Designing a nanobody against a bacterial plasmid stabilization protein

The site on this bacterial plasmid stabilization system protein poses a mixed chemical problem. It is a largely helical surface where aromatic and aliphatic side chains lie among acidic and basic ones, so a binder has to cover greasy patches while accommodating the charges beside them. Every structure and outcome here is computed rather than measured, and statements about binding are predictions drawn from a modelled interface.

Target sequence: MVIKYKPKFERELKTIFDFIAKDSLSRAREFRNELIAKIERTAQTPLICRKSINFDDESIRDLIFKSYVIPYAIENGAIYVLGIYKANEWQA

Starting nanobody: QVQLVESGGGLVQPGGRLRLSCAASGFTFSSSDMQWYRQSPGTERELVAAINDAGDLTDYGDSVKGRFTISRDNAKTTVYLEMNSLKPEDTATYYCSAMLLVGDYWGRGTQVTVSS

A model of the two together, with the target as the first chain:
Amino acid sequence: MVIKYKPKFERELKTIFDFIAKDSLSRAREFRNELIAKIERTAQTPLICRKSINFDDESIRDLIFKSYVIPYAIENGAIYVLGIYKANEWQA
Amino acid sequence: QVQLVESGGGLVQPGGRLRLSCAASGFTFSSSDMQWYRQSPGTERELVAAINDAGDLTDYGDSVKGRFTISRDNAKTTVYLEMNSLKPEDTATYYCSAMLLVGDYWGRGTQVTVSS
Repeated sequence: MVIKYKPKFERELKTIFDFIAKDSLSRAREFRNELIAKIERTAQTPLICRKSINFDDESIRDLIFKSYVIPYAIENGAIYVLGIYKANEWQA
Repeated sequence: QVQLVESGGGLVQPGGRLRLSCAASGFTFSSSDMQWYRQSPGTERELVAAINDAGDLTDYGDSVKGRFTISRDNAKTTVYLEMNSLKPEDTATYYCSAMLLVGDYWGRGTQVTVSS
């Protein structure tokens, strides 16, 4: 499937990346690389999809990566990556 | 179109110095992290140095710490690698890389050969 990253996801990832980079640029790079790889694998393996616990739309699924939740939608033959937030932190 | 063009490679004797340059175009350079990787035949690419978008955070591979320095000039959209105290094991093709949050770009590479 084609993957499309929403601007909200990119802004939220930038915030997380910069936070990690204050401690270690290397760890920030590893985090980002592992996350992108997991999103790419998810686009190939629909069995990973779970209903979002924070969206009132059952078509939205949550990808779990470390302590983060990545909501995404499947629409028109594409996966739309909507955001990234820590577990127990919700913002639509 | 994103382009990364490395230059400054060549043949140098052990203990020598080189300065690599990577000219970048086709993206917002000041918002990207930049890296140098190297690869010898039969090995995987390894990170040599990385620098964040602001240029105030850097990281280095263990084998080059203290000998190599990464820097960037956002006005010239160029990243540099100053290589000092070169050793034969530094012989490799050196690649410039730009890491956007959701994309990666690579240059064609420049050869560095450290030999007598």

Numbering runs sequentially along each chain, with no antibody scheme, and all substitutions are in the nanobody. In the starting model, its CDR3 lies across target Y5, F9, E10, L13, K14 and F17, and holds target R32 through backbone hydrogen bonds and a salt bridge from D104. In CDR2, D53 pairs with target K14 and L57 rests on target A21. D33 of CDR1 sits against target F17, while Q35 and framework Y37 meet target R29.

Design 1. With L101N, predicted binding is stronger than for the starting nanobody. The CDR3 leucine packs against target L13, K14 and F17; asparagine instead lies against target E10 and hydrogen bonds to its backbone, keeping the main-chain bond to target R32. Binder V102 also reaches target I36, while Q35 leaves target R29. The new polar contact and the extra packing may together outweigh what is lost. This becomes the best design so far.

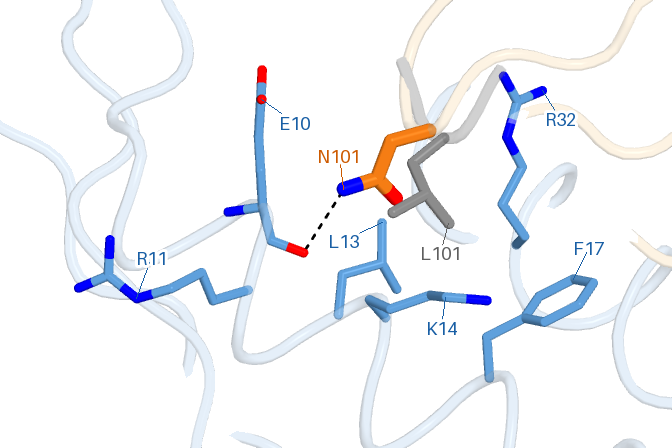
L101N beside target E10, L13, K14, F17 and R32, with the old side chain in gray, the new one in orange and target residues in blue. Only one of the repeated predictions is pictured each time, with dashes for its possible hydrogen bonds; the text counts only contacts that most of the models share.

Design 2. D53R is predicted to diminish binding sharply. The CDR2 aspartate forms a salt bridge with target K14, and arginine would put a positive charge next to that lysine. The variant has no reliable pose, so repulsion is only an inference. D53 stays.

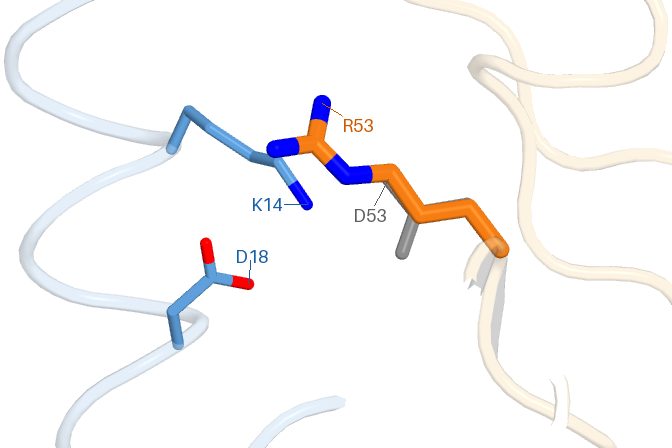
D53R laid onto the earlier pose, near target K14 and D18.

Design 3. M99N makes the modelled interface deteriorate badly. This CDR3 methionine lies against target F17, R29 and R32, and its flexible, nonpolar chain suits both an aromatic ring and the aliphatic stems of arginines. Asparagine is shorter and polar and probably cannot fill that space, though the model settles on no clear arrangement. Methionine is retained.

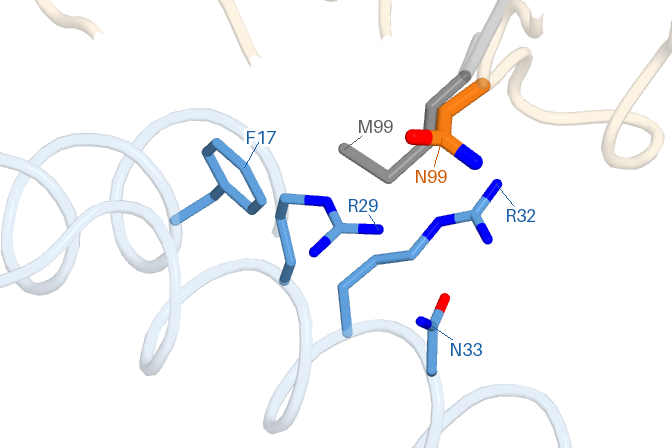
M99N overlaid on the earlier pose, with target F17, R29, R32 and N33.

Design 4. With N101Y, the nanobody is predicted to bind far more weakly. Tyrosine keeps the backbone bond to target R32 and packs against target K14, but gives up asparagine's packing and hydrogen bond at target E10. In this setting the ring apparently does not make up for them, and the substitution is dropped.

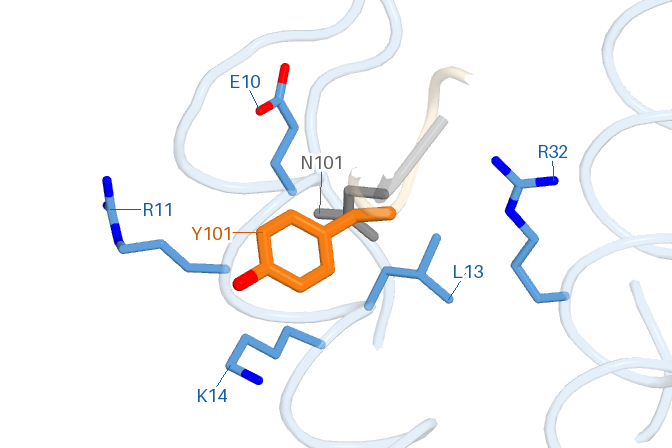
N101Y among target E10, R11, L13, K14 and R32.

Design 5. L57P leaves predicted binding much weaker. Leucine covers target A21, a small side chain that lets a hydrophobic group come close to the helix. Proline has less reach and constrains the CDR2 backbone; either could matter, and there is no dependable pose to distinguish them. Leucine stays.

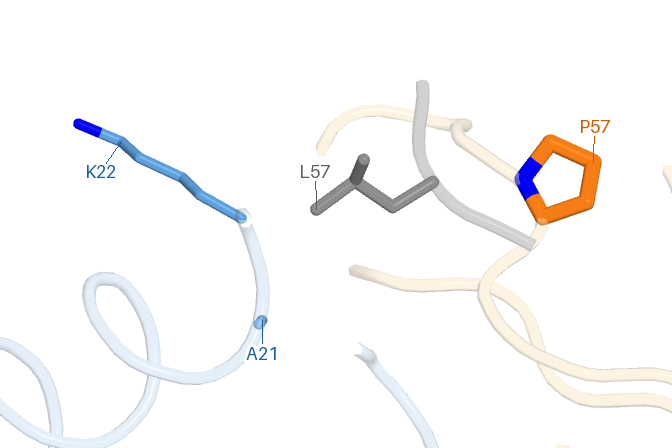
L57P placed on the earlier pose, beside target A21 and K22.

Design 6. Under L57V+N101K+V102M, the modelled interface deteriorates severely. The original residues contact target A21 (from L57), E10 and R32 (from N101), and Y5, F9, E10 and I36 (from V102). Valine may fall short, lysine brings positive charge near target K14, and methionine may crowd the aromatic patch. The variant cannot be placed with confidence, no single substitution can be blamed, and none is kept.

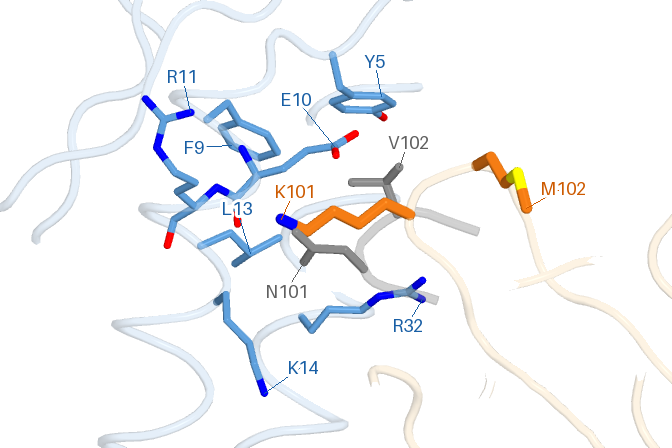
N101K and V102M laid onto the earlier pose, with target Y5, F9, E10, R11, L13, K14 and R32.

Design 7. N52I is predicted to diminish binding greatly. The CDR2 asparagine only grazes target L25, and no convincing pose emerges with isoleucine. So slight a contact does not explain the loss, although asparagine may help shape the loop. Design 1 remains the best design so far.

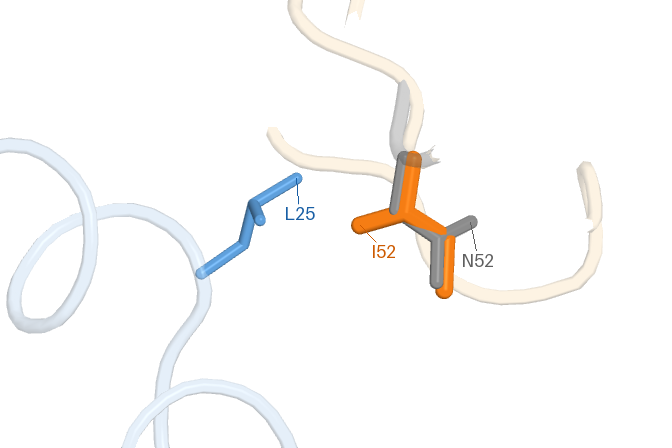
N52I overlaid on the earlier pose, next to target L25.

Design 8. For M99Q, predicted binding is far weaker. Glutamine is close to methionine in length, yet the model finds no secure pose to replace the packing on target F17, R29 and R32. Taken with M99N, this suggests that the position needs nonpolar character as well as reach. Methionine again stays.

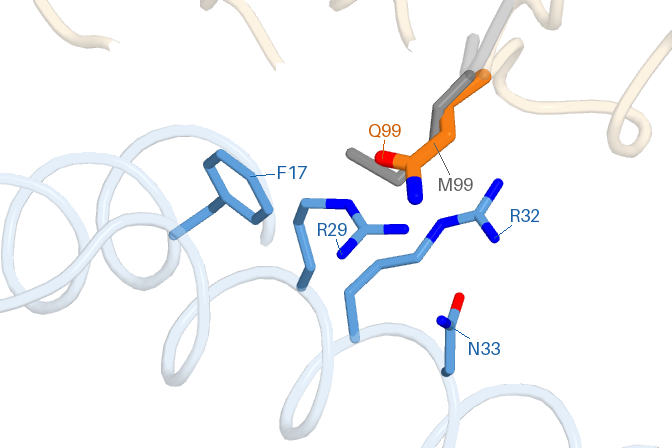
M99Q placed on the earlier pose, among target F17, R29, R32 and N33.

Design 9. With S31D+D56N+N101Y, the modelled interface improves. D31 in CDR1 brushes target K14, where serine has no steady contact, and position 56 in CDR2 makes no lasting contact before or after. Y101 loses the hydrogen bond to target E10 but packs on both E10 and K14. Elsewhere, binder D59 gains a salt bridge to target R29 and V102 a backbone bond to target R32, while Y37 loses its bond to R29 and D53 comes close to the like-charged target D18.

Since N101Y alone is strongly unfavorable in the predictions, one or both companions evidently change its context, though their own contacts hardly show how. All three substitutions are carried forward in the new best design so far.

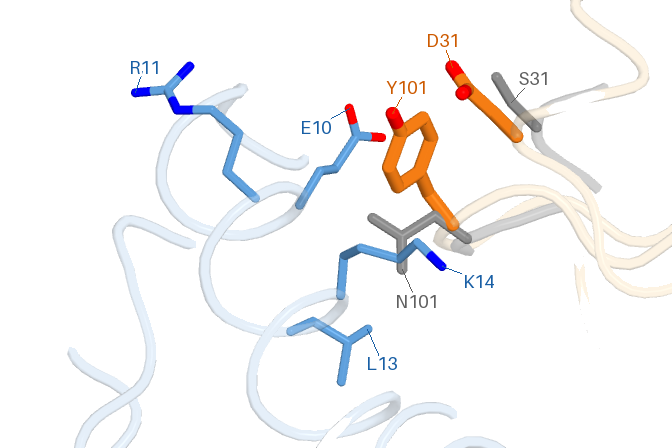
N101Y and S31D, with target E10, R11, L13 and K14.

Design 10. D53Y gives much weaker predicted binding. Tyrosine removes the like-charge pairing with target D18 but also the salt bridge to target K14, and only skims both residues. Binder V102 gains packing on target E10 while losing target I36 and its bond to R32. As with D53R, the likely lesson is that the acid facing K14 is worth keeping, even with D18 nearby, and it is kept.

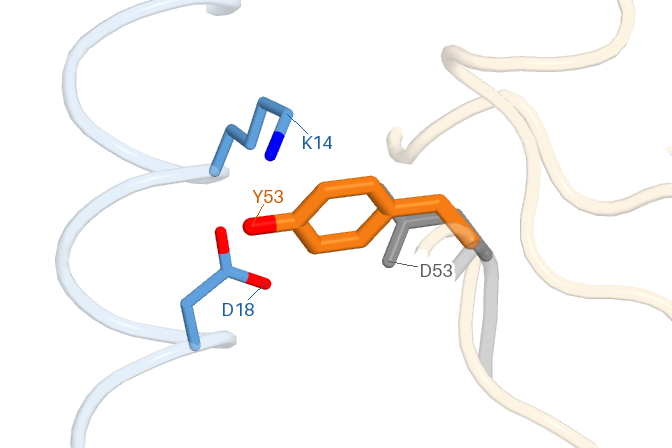
D53Y beside target K14 and D18.

Design 11. D59A is predicted to weaken binding substantially. This CDR2 aspartate now packs against target L25 and pairs with target R29. Alanine cannot supply the charge and offers little reach, which plausibly explains the lack of a well-defined pose. The substitution is discarded.

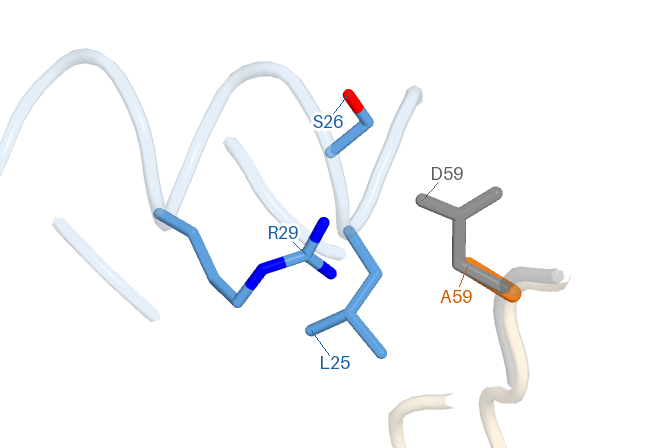
D59A laid onto the earlier pose, near target L25, S26 and R29.

Design 12. D59G also makes the modelled interface deteriorate sharply, with no trustworthy pose. Glycine removes the side chain that meets target L25 and R29 and may loosen the backbone. Because alanine fares similarly, the missing carboxylate and packing are a simpler explanation than flexibility. D59 stays.

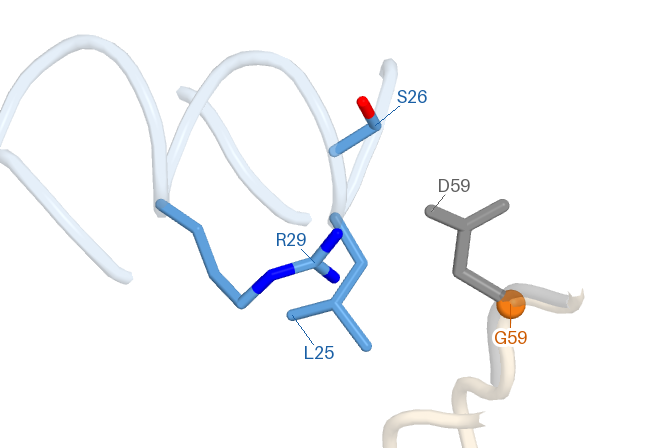
D59G overlaid on the earlier pose, with target L25, S26 and R29.

Design 13. Y101L leaves predicted binding essentially unchanged. Leucine trades tyrosine's contact with target E10 for L13 and F17, keeping K14 and the backbone bond to R32. Its neighbors adjust: binder M99 gains target R29, L100 replaces V102 in bonding to target R32, and V102 shifts from target I36 to E10. The two packing arrangements seem comparable, and Y101 is retained.

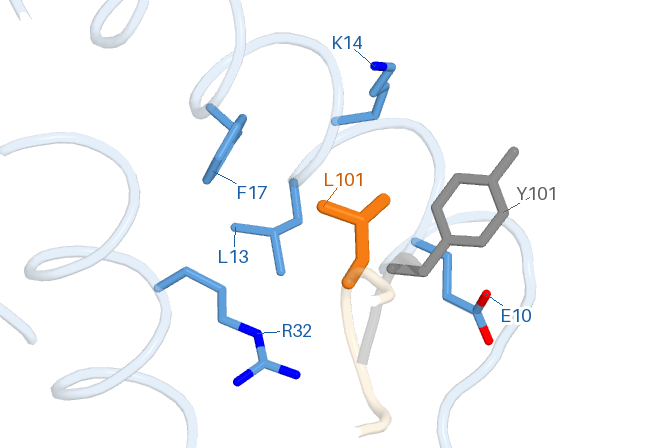
Y101L among target E10, L13, K14, F17 and R32.

Design 14. With L57F, the nanobody is predicted to bind much more weakly. Phenylalanine is hydrophobic too, but its rigid ring may not fit where leucine meets target A21; the pose is too uncertain to confirm a clash. Together with proline, it suggests that shape matters here. L57 stays.

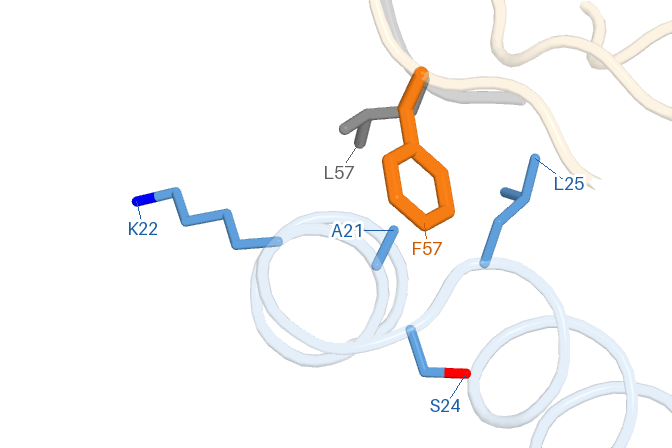
L57F placed on the earlier pose, beside target A21, K22, S24 and L25.

Design 15. D104L is predicted to diminish binding. The CDR3 salt bridge to target R32 gives way to a glancing leucine contact. Binder D59 also loses its salt bridge to target R29, although Y37 regains its hydrogen bond there. The lost charge pairing probably accounts for the decline, and D104 is kept.

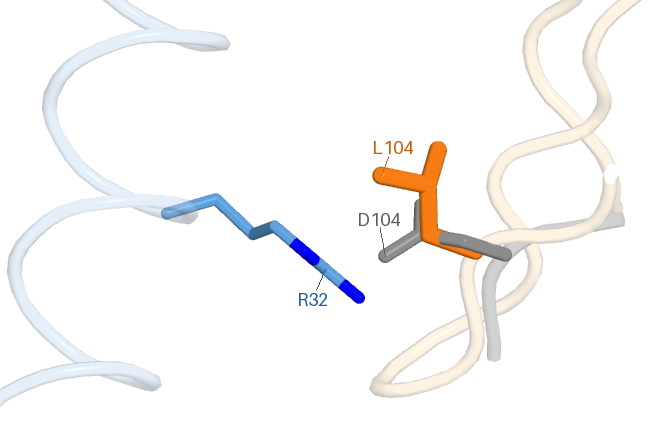
D104L next to target R32.

Design 16. For D33M+Q35D+L57A, predicted binding is far weaker. M33 packs on target F17 as aspartate does, and D35 turns glutamine's packing on target R29 into a salt bridge. However, A57 loses target A21 and only brushes L25, and binder D59 loses both L25 and its own bridge to R29. CDR3 contacts also shift, with Y101 moving from target E10 to F17. The new salt bridge may merely displace the old one while CDR2 loosens, but the individual effects cannot be separated. None is carried forward.

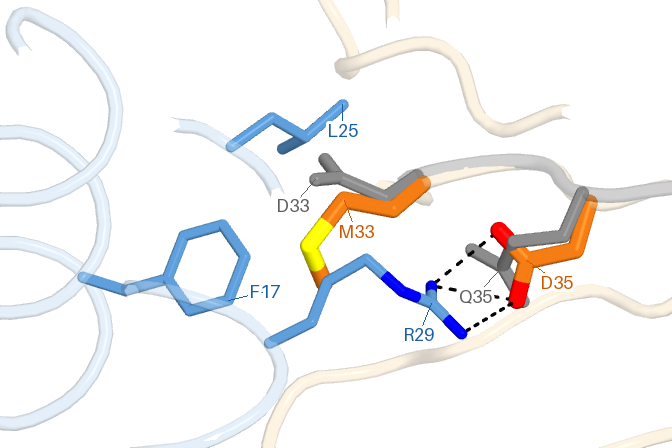
D33M and Q35D, with target F17, L25 and R29.

Design 17. D33V is predicted to boost binding. Both side chains pack against target F17, but valine offers the ring a nonpolar surface and presumably avoids the cost of partly burying a charge. Binder Q35 and Y37 now hydrogen bond to target R29, and L57 extends to target L25. These gains appear to outweigh the loss of Y101's contact with target E10 and of V102's with target I36 and R32. This becomes the best design so far.

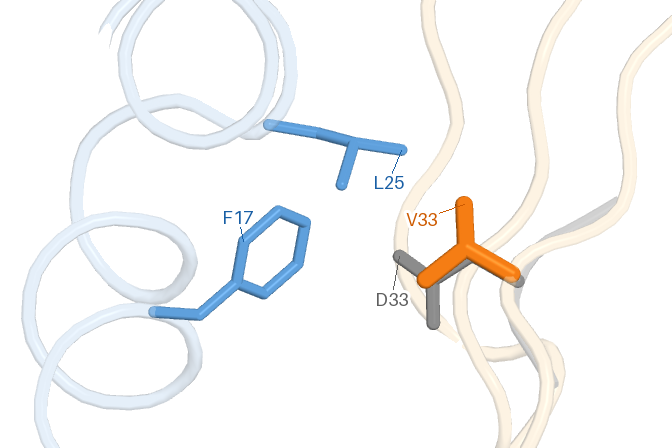
D33V beside target F17 and L25.

Design 18. With I51L+D59P+D104N, the modelled interface deteriorates markedly. Position 51 in CDR2 only grazes target L25 with either side chain. P59 keeps L25 but loses target S26 and the salt bridge to R29, and N104 retains just a faint contact with target R32. Binder A50 also leaves R29, while CDR3 gains contacts with target L13, R29 and R32. Removing both acids is the likeliest cause, consistent with the earlier single substitutions, though this combination does not isolate it. The set is dropped.

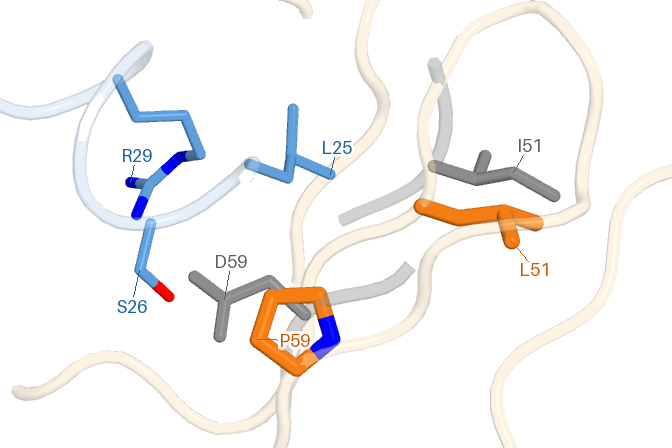
D59P and I51L, with target L25, S26 and R29.

The overall best is design 17, which differs from the start by S31D+D33V+D56N+L101Y. Its interface is modelled with confidence, and it is predicted to bind far more tightly than the starting nanobody.

Final nanobody: QVQLVESGGGLVQPGGRLRLSCAASGFTFSDSVMQWYRQSPGTERELVAAINDAGNLTDYGDSVKGRFTISRDNAKTTVYLEMNSLKPEDTATYYCSAMLYVGDYWGRGTQVTVSS

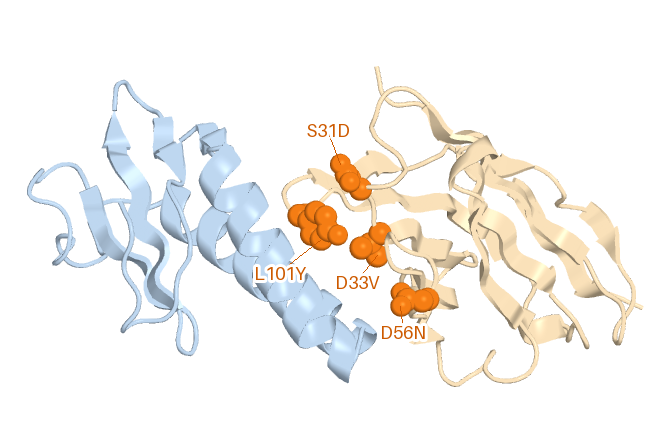
The whole final complex, with the target in pale blue, the nanobody in pale orange and side chains that differ from the start as orange spheres.

For this target, the predictions favor a nonpolar center bordered by well-placed acids. Binder V33 and M99 cover target F17, L57 fits against target A21 and L25, and V102 lies on target Y5, F9 and E10. Binder D53, D59 and D104 pair with target K14, R29 and R32, respectively, supported by hydrogen bonds from Q35 and Y37 to R29 and from the CDR3 backbone to R32. Position 101 depends on context: asparagine is favored over leucine and tyrosine in the starting background, while tyrosine and leucine are comparable alongside D31 and N56. The predictions argue against removing any of the three salt-bridging acids, putting a polar amide at 99, replacing L57 with proline or a bulky ring, or exchanging N52 for isoleucine.